Engineer: The target is a DUF2935 domain-containing protein from Bacillales.

Target sequence: MHRDETSLHPDTGVTSVMFVERSLNEIRFWSRIMKEHSFFLRLGFRCEDTQLIEEANQFYRLFEQIAHSYTNETDPEQIKRFNAEVQQAATNIWGFKRKILGLILTCKLPG

Starting minibinder sequence: MEYRRTVVRFRAGDRSIPAVLELSPEEAAFLRRHEPKVVQVGFALPDGARPEEIEALKANLRRQGFSDEEVERILRIARAFFRQYR

The predicted pose of the binder on its target:
Amino acid sequence: MHRDETSLHPDTGVTSVMFVERSLNEIRFWSRIMKEHSFFLRLGFRCEDTQLIEEANQFYRLFEQIAHSYTNETDPEQIKRFNAEVQQAATNIWGFKRKILGLILTCKLPG
Amino acid sequence: MEYRRTVVRFRAGDRSIPAVLELSPEEAAFLRRHEPKVVQVGFALPDGARPEEIEALKANLRRQGFSDEEVERILRIARAFFRQYR
Repeated sequence: MHRDETSLHPDTGVTSVMFVERSLNEIRFWSRIMKEHSFFLRLGFRCEDTQLIEEANQFYRLFEQIAHSYTNETDPEQIKRFNAEVQQAATNIWGFKRKILGLILTCKLPG
Repeated sequence: MEYRRTVVRFRAGDRSIPAVLELSPEEAAFLRRHEPKVVQVGFALPDGARPEEIEALKANLRRQGFSDEEVERILRIARAFFRQYR
């Protein structure tokens, strides 16, 4: 995520408003993409893969919650925490994809 | 081989996502028959998968009973599909 703090706005916190708006737009975009990745990961599991299905559903709910519950946040410090949460969630879903690949390559994911 | 814009609707439980894919008629029929596998391959491969990992995946698919032609078809469809989601 990118932030720009180039100058003090006139008297209203315009730089803070731009930071919040930009951050929320990026968070919505990435949350939608990662939610859709979670959907397709779940779609690729057989019904017998209940733990993997639940993990994918947890990611789906997490990214849906991120996109939904934080859309009205205006406090820049809460936005910084939110950005960090999104970045950690993105790292976590990447790790999940690596785990799935490992299961496929060692013949531990039936299909 | 003629690729056409093909609308494919994917469902998981009560959720549904449409996608527009450039598929030949043979690929579209194959995707319908083997959707879980195609999706699994496409979304289980993280950015930066190494060539040896891709070859190991192909070998695994052959062990599951897919022919060499079917393995390449899975990979081609998965690549075309997931380009939209990268």

Analyst: Every structure and every effect on binding here comes from a computed model of the interface, not from measurement.

Engineer: Would p.Phe43Leu leave the binder holding the target any differently from its parent, the starting design?

Analyst: Yes, more weakly, by prediction. Phe43, in the binder's first helix, rests against the target's His37, Phe40 and Leu41. With leucine there, the binder cannot be placed reliably. Leucine is still hydrophobic, so the patch probably needs the broad, flat ring. The edit is dropped.

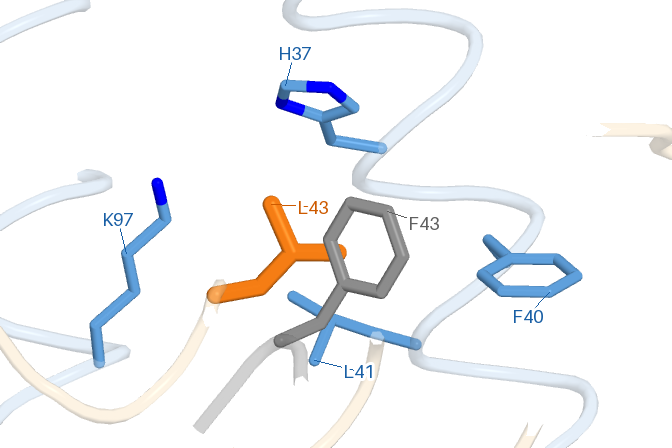
The binder's p.Phe43Leu edit, with the old side chain gray, the new one orange, and target residues His37, Phe40, Leu41 and Lys97 blue. Here and below, any dashes link polar atoms that lie close in one sampled model; the text follows the consensus of the predictions, so the two can differ.

Engineer: Is the p.Gln40Asn variant a stronger binder than the parent?

Analyst: No, it is predicted to be weaker. Gln40, also in the binder's first helix, lies against the target's Ile104, and the variant has no dependable bound position. Asparagine keeps the amide but is one methylene shorter, which may cost both reach and nonpolar surface. The parent stays.

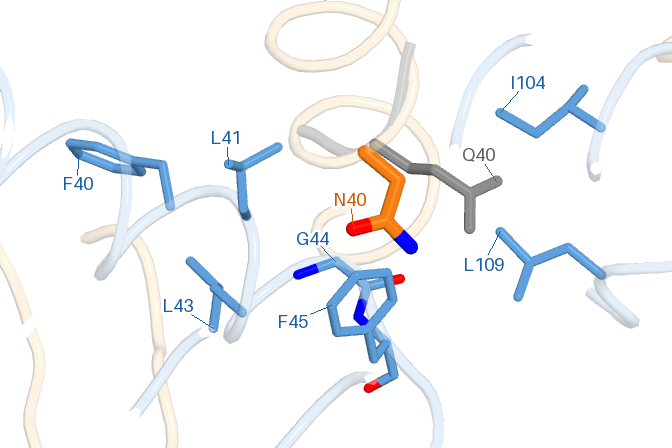
The p.Gln40Asn variant laid onto the parent's pose, near target residues Gly44, Phe45 and Ile104.

Engineer: Is p.Gln40Asn + p.Tyr85Phe a weaker or stronger partner for the target?

Analyst: Weaker, the prediction suggests. In the parent, the binder's loop residue Tyr85 leans on the target's Glu36 and Phe40 and makes a backbone hydrogen bond to its His37. Removing the tyrosine hydroxyl does not rescue the shortened binder residue 40, and the placement is again uncertain. Neither edit is kept.

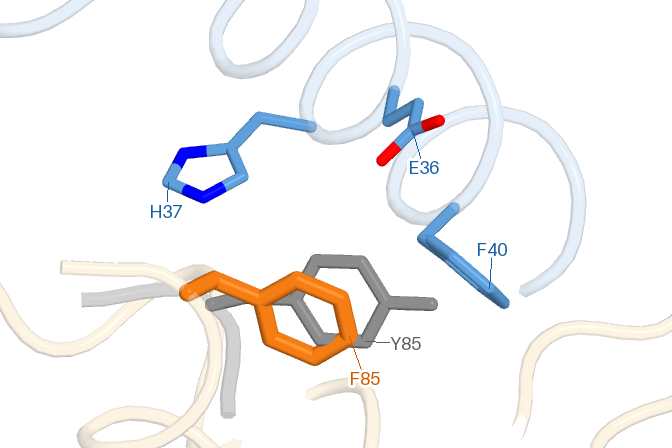
The p.Tyr85Phe edit beside target residues Glu36, His37 and Phe40.

Engineer: Give a verdict on p.Glu35Asp: tighter, looser or the same binding?

Analyst: Looser, as computed, so the parent stands. Glu35, in the binder's first helix, only grazes the target's Leu43, and aspartate preserves its charge. Even so, no trustworthy complex emerges. That faint contact does not explain the result.

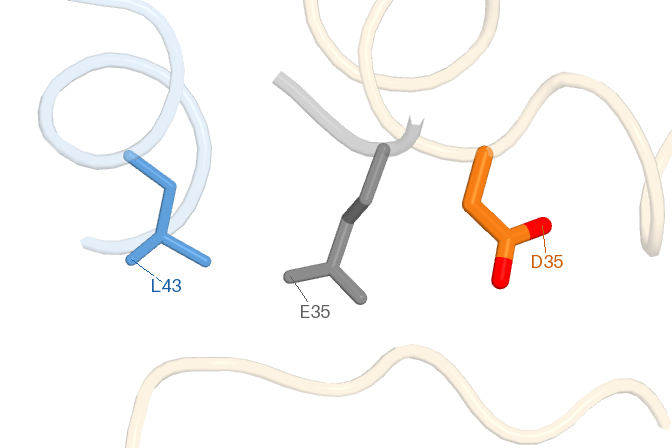
The p.Glu35Asp edit with the target's Leu43.

Engineer: Does p.Phe43Lys + p.Ala44Ile show enhanced affinity over the parent?

Analyst: No, predicted affinity is diminished, and the binder's position is unresolved. Lysine puts a charge where the binder's ring met the target's His37, Phe40 and Leu41. Isoleucine adds branched bulk where the binder's small Ala44 met the target's Ile100. Either could hurt, and both are discarded.

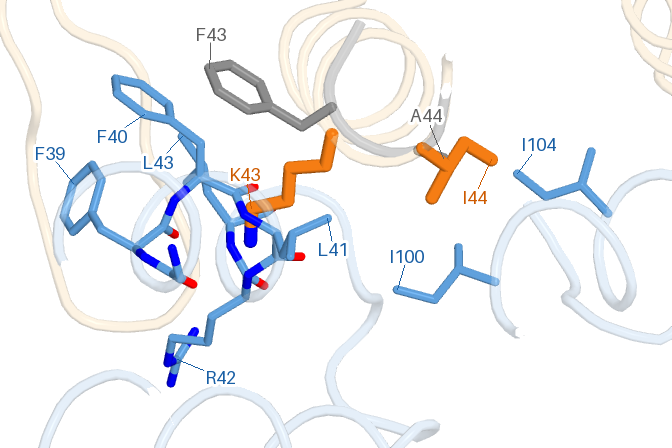
The p.Phe43Lys + p.Ala44Ile variant laid onto the parent's pose, near target residues Phe40, Leu41, Ile100 and Ile104.

Engineer: Would p.Ala44Ser make any difference to binding?

Analyst: No, essentially none is predicted. Serine touches the target's Ile100 just as alanine does, and the binder's Asp47 gains a backbone hydrogen bond to the target's Trp94. The site seems to tolerate a small polar group, but with no advantage the parent is retained.

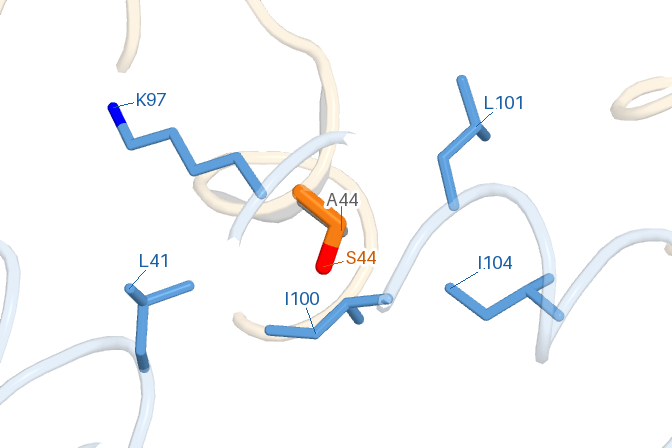
The p.Ala44Ser edit among target residues Leu41, Lys97, Ile100, Leu101 and Ile104.

Engineer: Is p.Gln40Ser + p.Arg50Phe a stronger binder than the parent?

Analyst: No, weaker in the model. The binder's loop residue Arg50 sits near the target's Arg98, so removing its positive charge might ease repulsion. Serine, however, may be too short to reach the target's Ile104 as glutamine does. There is no reliable structure to check either idea against, and the pair is dropped.

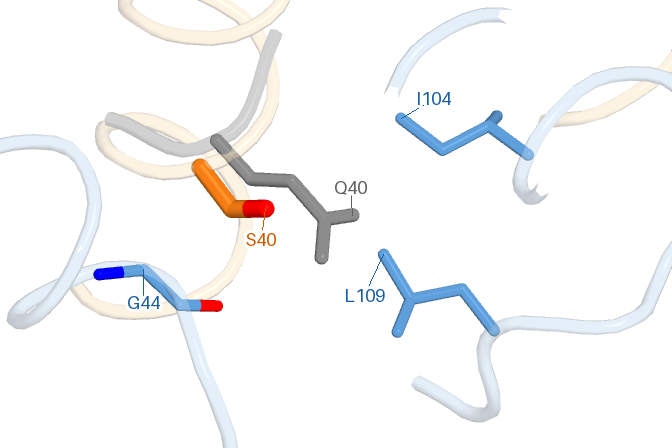
The p.Gln40Ser edit laid onto the parent's pose, with target residues Gly44, Ile104 and Leu109.

Engineer: Does p.Gln40Leu + p.Tyr85Phe make a weaker or stronger partner?

Analyst: Much stronger, it appears from the prediction. The binder's Leu40 keeps the contact with the target's Ile104 and extends to its Gly44 and Phe45, while the binder's Pro36 also settles against that glycine. The binder's Phe85 retains tyrosine's contacts, including the backbone hydrogen bond, which needs no hydroxyl. Leucine plausibly suits its nonpolar surroundings better than an amide that must shed water, though this trial cannot divide the credit. Both edits enter the new parent.

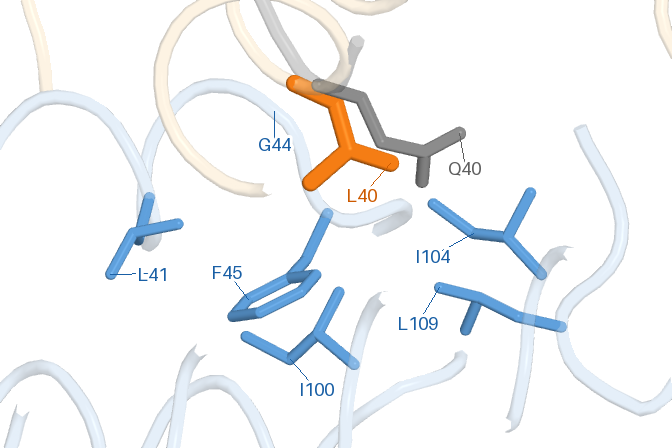
The p.Gln40Leu edit among target residues Leu41, Gly44, Phe45 and Ile104.

Engineer: What is the verdict on p.Phe43Tyr + p.Arg50Asn: tighter, looser or the same?

Analyst: Far looser, by prediction. The binder's Tyr43 still meets the target's His37, Phe40 and Leu41. Its Asn50 no longer sets a like charge by the target's Arg98, but finds no lasting contact. Burying the tyrosine hydroxyl could be costly, although the contacts alone do not account for the drop or assign it to either edit. The parent stays.

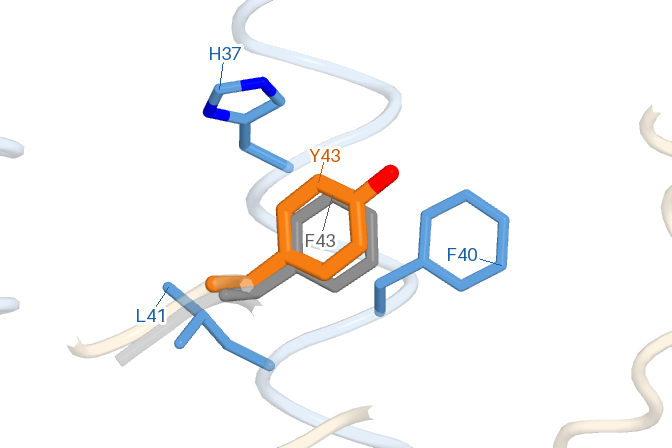
The p.Phe43Tyr edit beside target residues His37, Phe40 and Leu41.

Engineer: Does p.Leu40Gln + p.Asn60His enhance affinity over the parent?

Analyst: No, computed affinity is greatly diminished, with no convincing bound arrangement. Glutamine returns a polar group to leucine's site by the target's Gly44, Phe45 and Ile104. Histidine replaces Asn60 in the binder's second helix, which hydrogen bonds to the backbone of that same Ile104. Either loss might matter, and neither edit is kept.

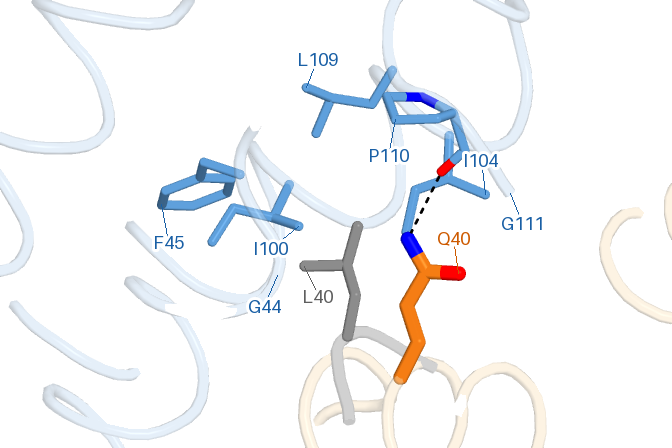
The p.Leu40Gln edit near target residues Gly44, Phe45, Ile100 and Ile104.

Engineer: Would p.Arg15Tyr + p.Phe43Leu bind any differently from the parent?

Analyst: Yes, it is expected to bind far more weakly, and its position is uncertain. Arg15, on the binder's second strand, lies along the target's Phe39 and Tyr60 in the parent. Leucine at binder position 43 is already unfavorable alone in the starting design, so this says little about tyrosine at 15. Both are set aside.

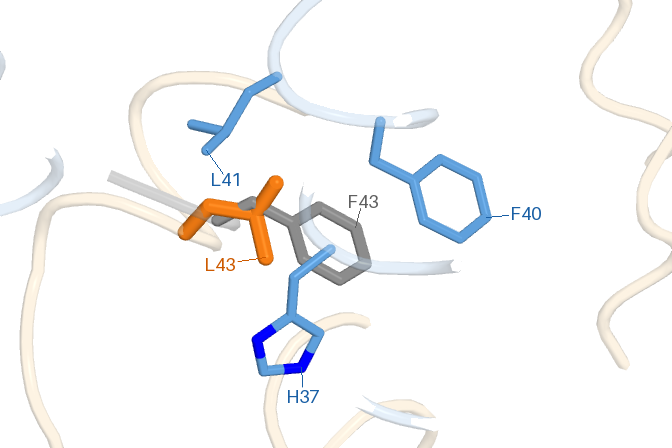
The p.Phe43Leu edit with target residues His37, Phe40 and Leu41.

Engineer: Is p.Asp47Phe a stronger binder than the parent?

Analyst: Yes, it is predicted to be stronger. This binder loop position only brushes the target's Trp94, before and after. Elsewhere, the binder's Phe43 gains a backbone hydrogen bond to the target's Lys97, and the binder's Glu53 replaces its Leu45 against the target's Leu101. The binder's Arg50 is also no longer close to the target's Arg98. The benefit may therefore come from a resettled loop more than from ring stacking. This variant becomes the parent.

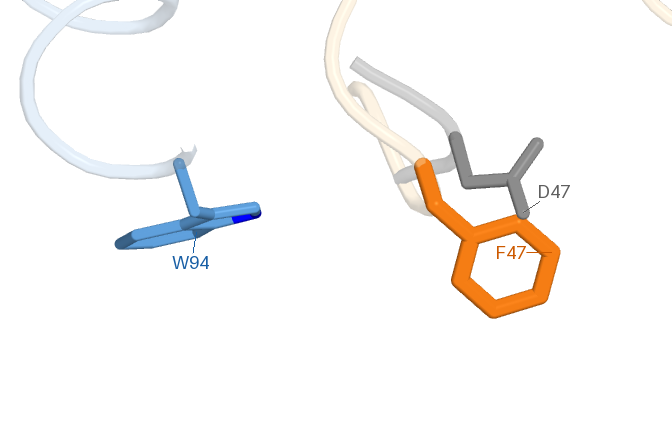
The p.Asp47Phe edit with the target's Trp94.

Engineer: Is p.Pro36Tyr a weaker or stronger partner for the target?

Analyst: Much weaker, the model indicates. Pro36, in the binder's first helix, fits against the target's Gly44, whereas tyrosine only skims that glycine and the adjacent Leu43. Glycine allows a close approach, which compact proline probably exploits better than a large ring. A new hydrogen bond from the binder's Arg15 to the target's Tyr60 does not compensate, so proline stays.

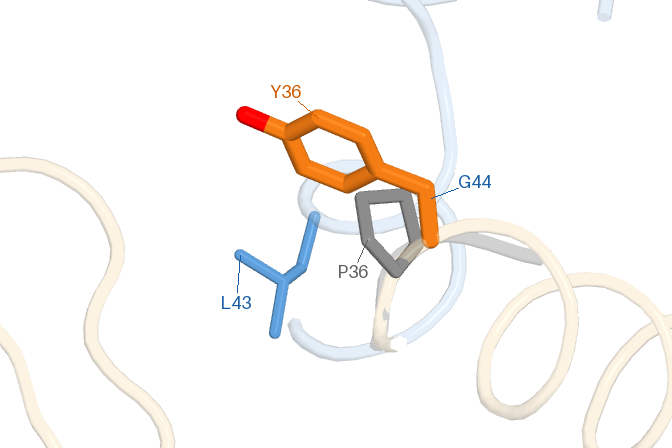
The p.Pro36Tyr edit beside target residues Leu43 and Gly44.

Engineer: Tighter, looser or the same for p.Leu40Asn + p.Phe43Thr?

Analyst: Far looser, as modelled, with no settled placement. In the parent, these two binder side chains sit about a helical turn apart and cover the target's His37, Phe40, Leu41, Gly44, Phe45 and Ile104. Making both polar likely strips away much of the interface's hydrophobic center. The parent is unchanged.

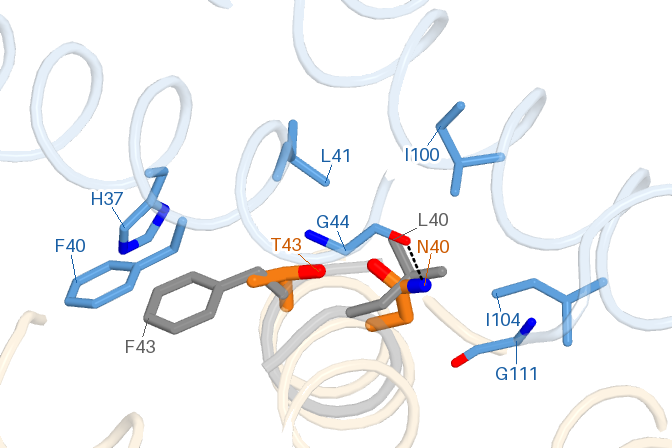
The p.Leu40Asn + p.Phe43Thr edits among target residues His37, Phe40, Leu41, Gly44 and Ile104.

Engineer: Does p.Leu40Asn + p.Ala56Gln show enhanced affinity?

Analyst: No, predicted affinity falls sharply, and the new contacts cannot be read with confidence. Ala56, in the binder's second helix, nestles against the target's Leu105 in the parent. Glutamine might crowd that spot, but the binder loses Leu40 at the same time, so the effects are inseparable. Both edits are dropped.

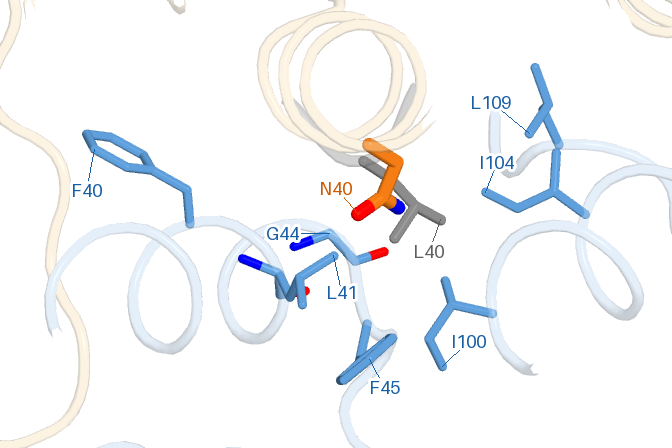
The p.Leu40Asn edit near target residues Gly44, Phe45, Ile104 and Leu109.

Engineer: Would p.Phe10Leu change how well the binder holds the target?

Analyst: Yes, its predicted hold is far weaker. Phe10, on the binder's first strand, spans the target's Phe39, Phe40 and Leu43, and leucine fails to reach Phe39. The binder also loses Phe43's backbone bond to the target's Lys97 and brings Arg50 back near the target's Arg98, although its Arg15 gains a hydrogen bond to the target's Tyr60. The full ring seems necessary to cover this aromatic patch, and phenylalanine stays.

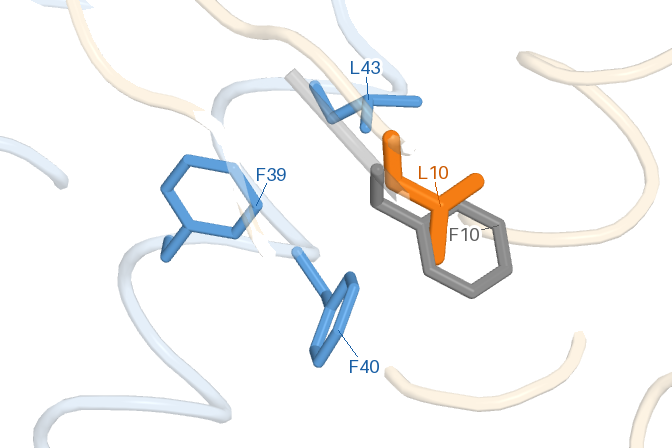
The p.Phe10Leu edit beside target residues Phe39, Phe40 and Leu43.

Engineer: Is p.Ile17Arg a stronger binder than the parent?

Analyst: No, it is computed to be weaker. Ile17, on the binder's second strand, contacts the target's Glu36, Phe39 and Phe40. Arginine keeps only Phe39 and forms no salt bridge with Glu36. The binder's Glu35 gains contact with the target's Leu43, but the bond to the target's Lys97 goes, and the binder's Arg50 again nears the target's Arg98. Branched, nonpolar packing seems worth more here than an opposite charge, and the edit is rejected.

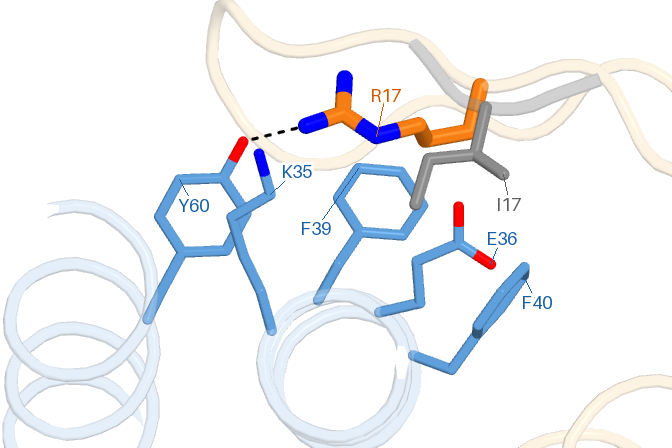
The p.Ile17Arg edit among target residues Glu36, Phe39, Phe40 and Tyr60.

Engineer: Is p.Leu40Asn alone a weaker or stronger partner?

Analyst: Much weaker, according to the prediction, and no credible complex forms. Asparagine is close to leucine in size and shape, so its polarity is the likely problem against the target's Gly44, Phe45 and Ile104. This single edit shows that the model depends on binder position 40 in its own right. Leucine stays.

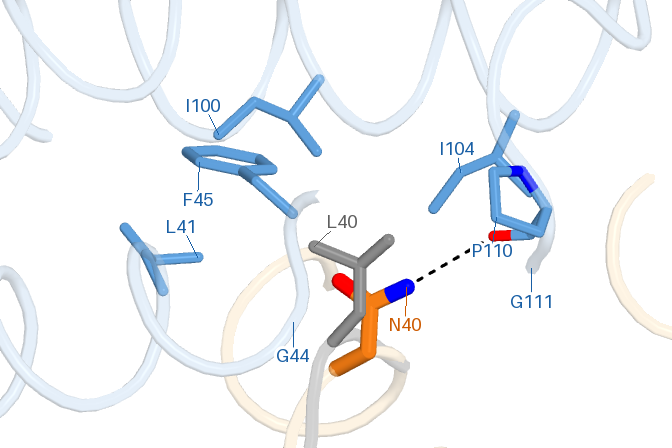
The p.Leu40Asn edit with target residues Leu41, Gly44, Phe45, Ile100 and Ile104.

Engineer: Which design is best overall?

Analyst: The one carrying p.Gln40Leu + p.Asp47Phe + p.Tyr85Phe. It is predicted to bind far better than the start, with a confidently modelled interface.

Its sequence is: MEYRRTVVRFRAGDRSIPAVLELSPEEAAFLRRHEPKVVLVGFALPFGARPEEIEALKANLRRQGFSDEEVERILRIARAFFRQFR

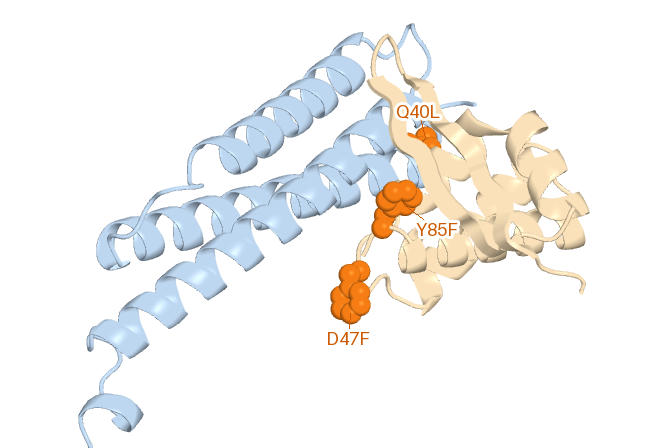
The whole final complex, with the target pale blue, the binder pale orange and the side chains that differ from the start as orange spheres.

Engineer: What does this target want from a binder?

Analyst: The predictions favor closely fitted hydrophobic side chains. On the binder's first helix, that means leucine at 40 against the target's Gly44, Phe45 and Ile104, phenylalanine at 43 against its His37, Phe40 and Leu41, and compact proline at 36 by its Gly44. Alanine and serine serve about equally at binder position 44. On the binder's strands, Phe10 and Ile17 cover the target's Phe39 and Phe40. Phenylalanine is also favored at binder position 47, perhaps indirectly.

The best model also includes the binder's Phe85 against the target's Glu36 and Phe40, a salt bridge from the binder's Glu53 to the target's Arg98, and a hydrogen bond from the binder's Asn60 to the target's Ile104 backbone, though their separate worth is not established.

In the binder, the predictions argue against polar residues at 40, leucine in place of the rings at 10 and 43, a bulky ring at 36 and arginine at 17. Even a conservative edit at the rim, such as p.Glu35Asp, can weaken predicted binding.